Interviewer: The target is peptide deformylase from Pseudomonadota: MTVGILRVGSPALREVAAQVANVNDPVVVREAAALGAAIHAFRAEHGFGRAIAAPQIGIAKRMIGLAMSGWPDVIVNPEIVWASNERMTLWDDCMCFPEMLVRVERFASISVRFTDMAGKTHLKEALSRAEAELMQHEIDHLDGKLSFDRAVGENAFVHRSVFETNRSAFAAQVDYFPQS

The starting antibody Fv, numbered sequentially along each chain, is: VH: DVQLQESGPSLVKPSQTLSLTCSVTGDSRISDVWSWIRKFPGNRLEYMGFVLLSVYTYYNPSLKSRISITRDTSKNQYYLDLNSVTTEDTATYYCANIDRGYWGQGTLVTVSA VL: DIVLTQSPATLSVTPGNSVSLSCRASQSVGSFLHWYQQKSHESPRLLIKYASQSMSGIPSRFSGSGSGTDFTLSINSVETEDFGMYFCQQVLDLPLTFGGGTKLEIK

Designer: Every structure and outcome here comes from computational prediction, not from measurement.

Interviewer: The first trial is VL L92Y, in CDR-L3. The leucine rests against target L6, and its backbone hydrogen-bonds to target S10. What does tyrosine do?

Designer: Predicted affinity falls sharply. The variant has no reliable bound pose, so its contacts are unknown. The ring may be a poor fit for a space that suits leucine.

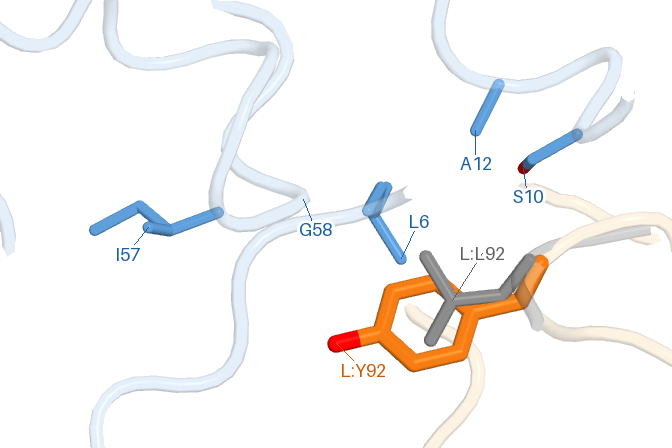
VL L92Y near target L6, S10 and A12, with the old side chain gray, the new one orange and target residues blue. Only one of the repeated predictions is pictured each time, with dashes for its possible hydrogen bonds; a bond that most other predictions lack is treated as absent in the text.

Interviewer: What about VL V91K? This valine lies against target P11 and shares a backbone hydrogen bond with target A12.

Designer: That is expected to be a much weaker binder than the starting design, and it cannot be placed with confidence. A long, charged lysine is probably ill suited to a close, nonpolar contact with proline.

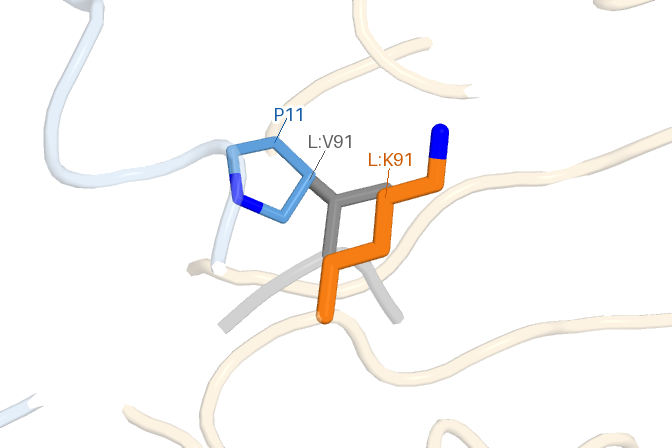
VL V91K beside target P11.

Interviewer: Next is VL Y50D, in CDR-L2. The tyrosine hydrogen-bonds to the backbone of target P11 and leans on target E15.

Designer: It is predicted to strengthen binding, and the variant becomes the incumbent. The aspartate loses the hydrogen bond and puts a negative charge near E15, which would normally be unfavorable. However, the neighboring framework residue VL K49 gains a salt bridge to E15. Removing the bulky ring may be what lets that pair form.

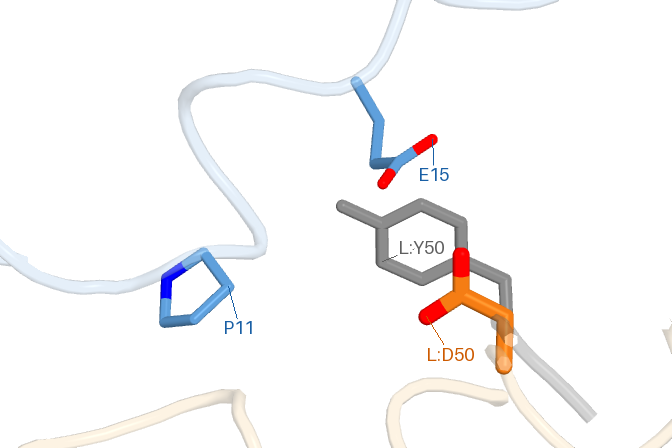
VL Y50D with target P11 and E15.

Interviewer: Suppose VH Y56L is combined with VH I98Y. In CDR-H2, Y56 touches target V8, F97 and E99 and hydrogen-bonds to that glutamate. In CDR-H3, I98 only grazes target P11.

Designer: Predicted affinity falls relative to the incumbent. VH L56 touches only target M100, and VH Y98 finds no lasting contact. VH L52 picks up target V8, while VH D99 loses target P11. Giving up the broad ring at 56 is a plausible cost, but the two mutations cannot be separated here.

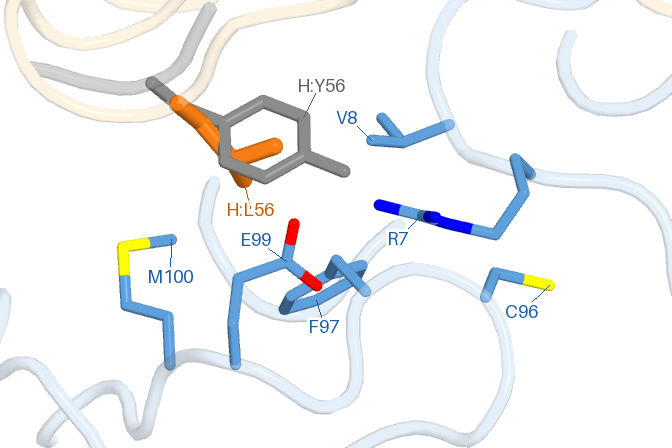
VH Y56L among target V8, F97, E99 and M100.

Interviewer: And VH Y56F with VH V55I? That replaces the same tyrosine, along with a valine that just brushes target M100.

Designer: Predicted affinity is about unchanged, so the incumbent stays. VH F56 lies against target V8, F97 and M100, without the hydrogen bond to target E99, and VH I55 reaches target M100 and F157. VH L52 gains target V8, while VL L94 loses target G9. The ring at 56 may matter more than its hydroxyl, although gains and losses could be cancelling.

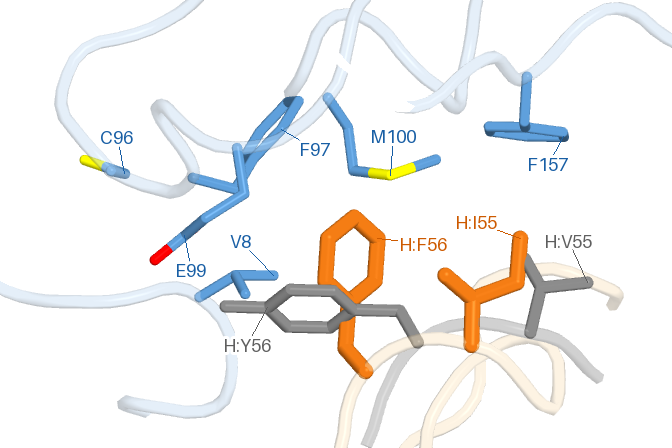
VH Y56F and V55I with target V8, F97, E99, M100 and F157.

Interviewer: Now take VL F32N with VL L92W. F32, in CDR-L1, covers target A12, E15 and G58, and L92 has its contacts with target L6 and S10.

Designer: The pair is predicted to weaken binding greatly, and no dependable pose emerges. One mutation removes a large nonpolar surface, and the other adds bulk where tyrosine already fares badly. Either could be responsible.

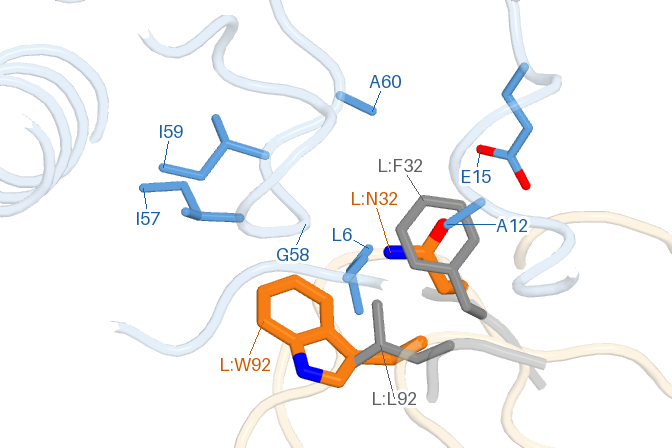
VL L92W and F32N near target L6, A12, E15 and G58.

Interviewer: What if that phenylalanine changes through VL F32Y, together with VH S31I? The serine, in CDR-H1, sits against target F148.

Designer: This variant is expected to be a far weaker binder than the incumbent, again with an uncertain pose. Isoleucine might crowd a site suited to a small polar residue, or the added hydroxyl on VL 32 might be unwelcome. This trial cannot say which.

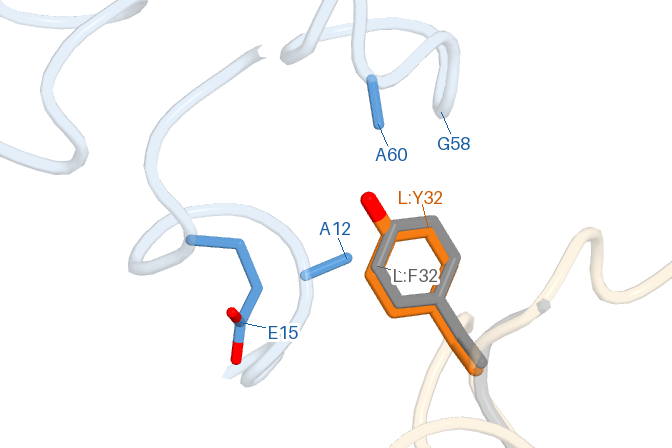
VL F32Y, with the variant laid onto the earlier design's pose, beside target A12, E15, G58 and A60.

Interviewer: How does VH L52F fare alone? In the incumbent, this CDR-H2 leucine contacts target F148.

Designer: Predicted affinity drops. The phenylalanine touches more of the target, reaching V8 and F97 as well as F148, but VH S31 loses its own contact with F148. The larger ring may disturb the fit of nearby residues, so more contact need not mean a better interface.

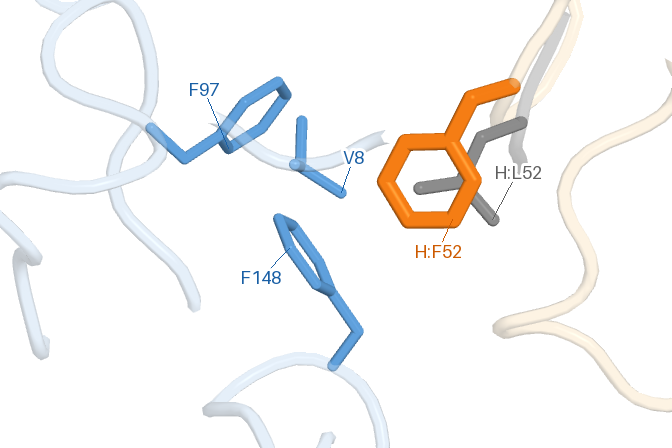
VH L52F among target V8, F97 and F148.

Interviewer: Another trial pairs VH Y56L with VL F32Y. The first replaces the ring on target V8, F97 and E99, and the second the ring on target A12, E15 and G58.

Designer: Together they are predicted to weaken binding. VH L56 touches target E99, M100 and F148, but loses V8, F97 and the hydrogen bond. VL Y32 keeps the old contacts and adds target A60, and VH D99 gains target R14. Both variants with leucine at 56 lose ground, which suggests a preference for a ring there. Tyrosine at VL 32 can evidently fit a bound pose, casting some suspicion on VH S31I in the earlier pair, though none of these mutations is isolated.

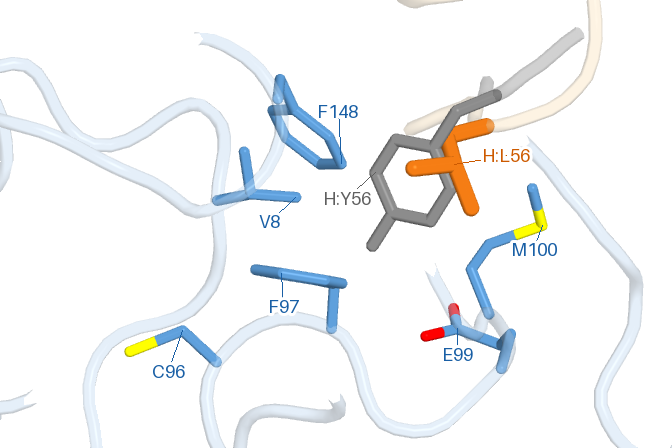
VH Y56L with target V8, F97, E99, M100 and F148.

Interviewer: What about VL L92N? Asparagine is close in size to the leucine that meets target L6 and S10.

Designer: Predicted affinity falls steeply, and the complex has no trustworthy pose. Excess bulk cannot explain this one. The position probably needs both leucine's shape and its nonpolar character next to L6.

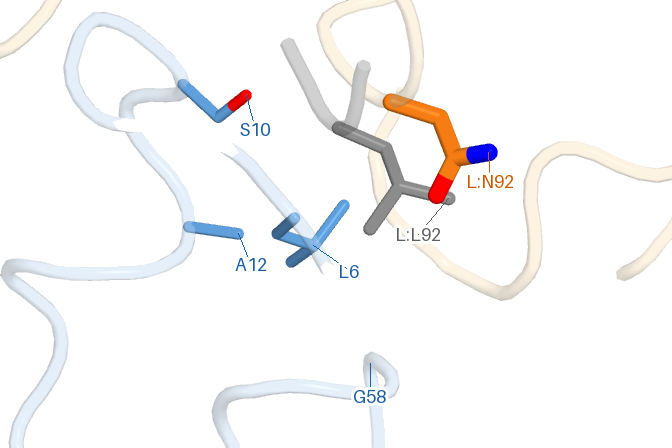
VL L92N near target L6, S10 and A12.

Interviewer: Then comes VH L53A with VH D99E. L53, in CDR-H2, touches target F148 and F157, and D99, in CDR-H3, touches target P11.

Designer: This is expected to be a stronger binder, and it takes over as the incumbent. VH A53 still meets both phenylalanines. VH E99 keeps P11 and forms a salt bridge with target R14, presumably thanks to its extra length. VH S31 also gains a backbone hydrogen bond to R14, and VH L52 gains target V8, while VL L94 loses target G9. The smaller residue at 53 may let the loops settle closer, but neither mutation can take sole credit.

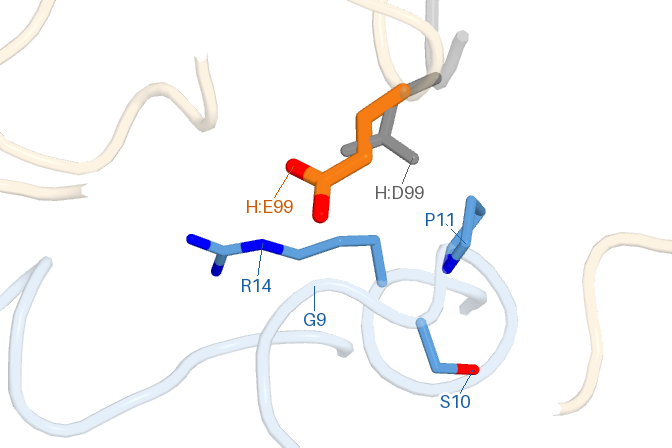
VH D99E with target G9, S10, P11 and R14.

Interviewer: On that background, what does VH V55I do by itself? The valine now rests on target M100.

Designer: The incumbent stays, because predicted affinity hardly moves. Isoleucine keeps M100 and adds target F157, as it does alongside VH Y56F. That extra contact seems to be worth little.

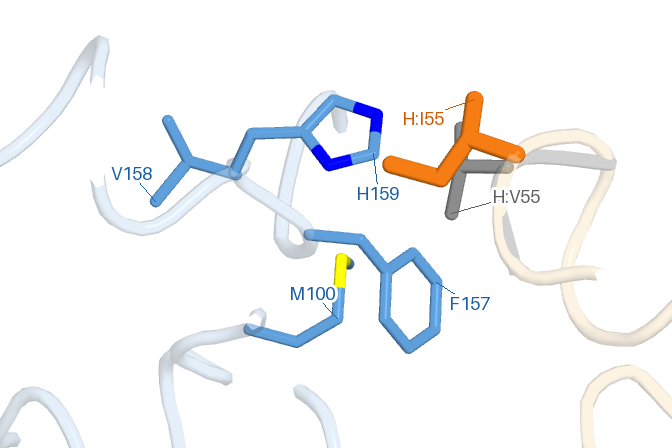
VH V55I beside target M100 and F157.

Interviewer: And VL L92H, replacing the leucine that touches target L6 and bonds through its backbone to target S10?

Designer: It is predicted to weaken binding severely. Yet histidine retains both interactions, and the only loss is between VH L52 and target V8. The contacts do not explain so large a drop, though it agrees with the other replacements at this position.

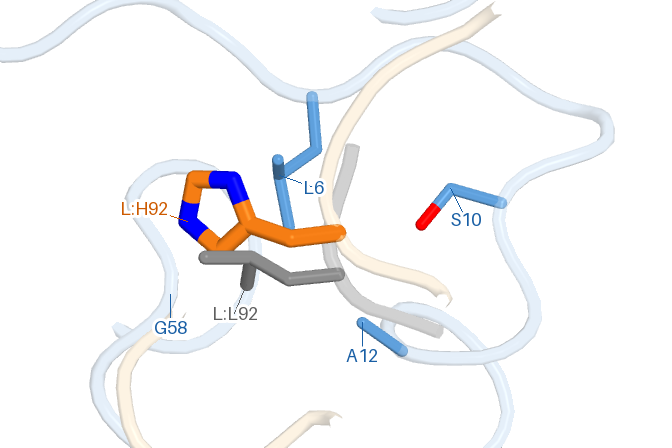
VL L92H near target L6, S10 and A12.

Interviewer: Consider VH E99T with VL D50K. The glutamate touches target P11 and forms the salt bridge with target R14. The aspartate sits against target E15, which has the same charge.

Designer: Predicted affinity rises, making this the new incumbent. VL K50 forms a salt bridge with E15, joining VL K49, and VL F32 gains target A60. VH T99 still touches R14 but gives up P11 and the salt bridge. Turning repulsion into attraction at E15 is the likeliest reason, although the mutations come together. An acid at VH 99 appears dispensable in this setting.

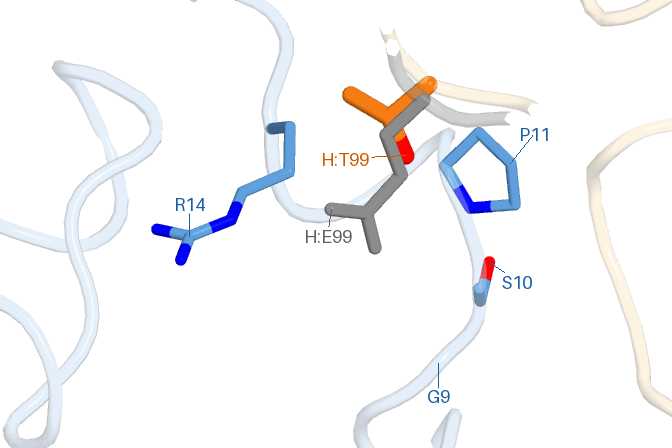
VH E99T with target G9, S10, P11 and R14.

Interviewer: What happens with VH S31D and VL L94N? The serine touches target F148 and hydrogen-bonds to target D149 and, through its backbone, to target R14. The CDR-L3 leucine lies on target G9.

Designer: The result is expected to be a much weaker binder, with no reliable pose. Aspartate could be repelled by D149, and asparagine would remove a nonpolar contact with G9. Either or both may contribute.

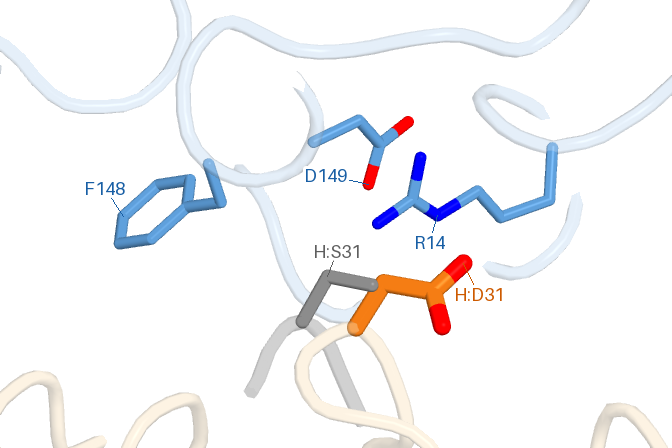
VH S31D near target R14, F148 and D149.

Interviewer: Which design is best overall?

Designer: The incumbent carrying VH L53A, VH D99T and VL Y50K relative to the start. It is expected to be a far stronger binder than the starting design, and its interface is predicted with confidence. Its sequence is: VH: DVQLQESGPSLVKPSQTLSLTCSVTGDSRISDVWSWIRKFPGNRLEYMGFVLASVYTYYNPSLKSRISITRDTSKNQYYLDLNSVTTEDTATYYCANITRGYWGQGTLVTVSA VL: DIVLTQSPATLSVTPGNSVSLSCRASQSVGSFLHWYQQKSHESPRLLIKKASQSMSGIPSRFSGSGSGTDFTLSINSVETEDFGMYFCQQVLDLPLTFGGGTKLEIK

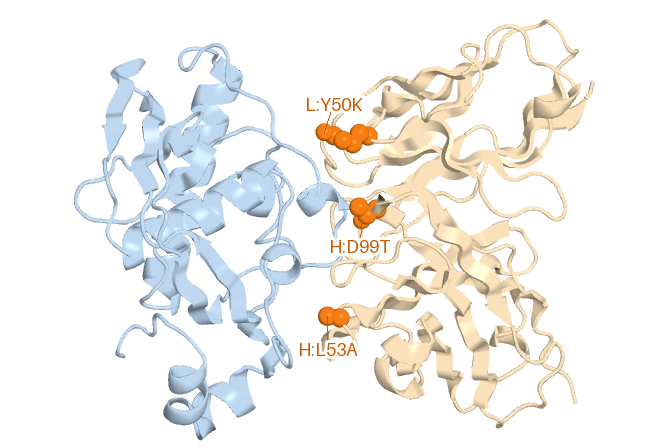
The whole final complex, with the target pale blue, the binder pale orange and the side chains that differ from the start as orange spheres.

Interviewer: So what does this target want from a binder?

Designer: The predictions favor nonpolar side chains along the target loop from L6 to A12, especially VL V91 against P11 and VL L92 against L6, with their backbone hydrogen bonds intact. Beside target E15, they favor lysines at VL 49 and 50, with phenylalanine retained at VL 32.

On the target patch of V8, F97, M100, F148 and F157, they favor an aromatic ring at VH 56 and leucine at VH 52. Alanine suffices at VH 53, and either valine or isoleucine at VH 55. Serine at VH 31 appears well matched to target D149 and R14, and threonine serves at VH 99.

They argue against lysine at VL 91, aromatic or polar replacements at VL 92 and phenylalanine at VH 52. More tentatively, since these changes appear only in pairs, they disfavor leucine at VH 56, a bulky or acidic residue at VH 31, and asparagine at VL 32 or 94.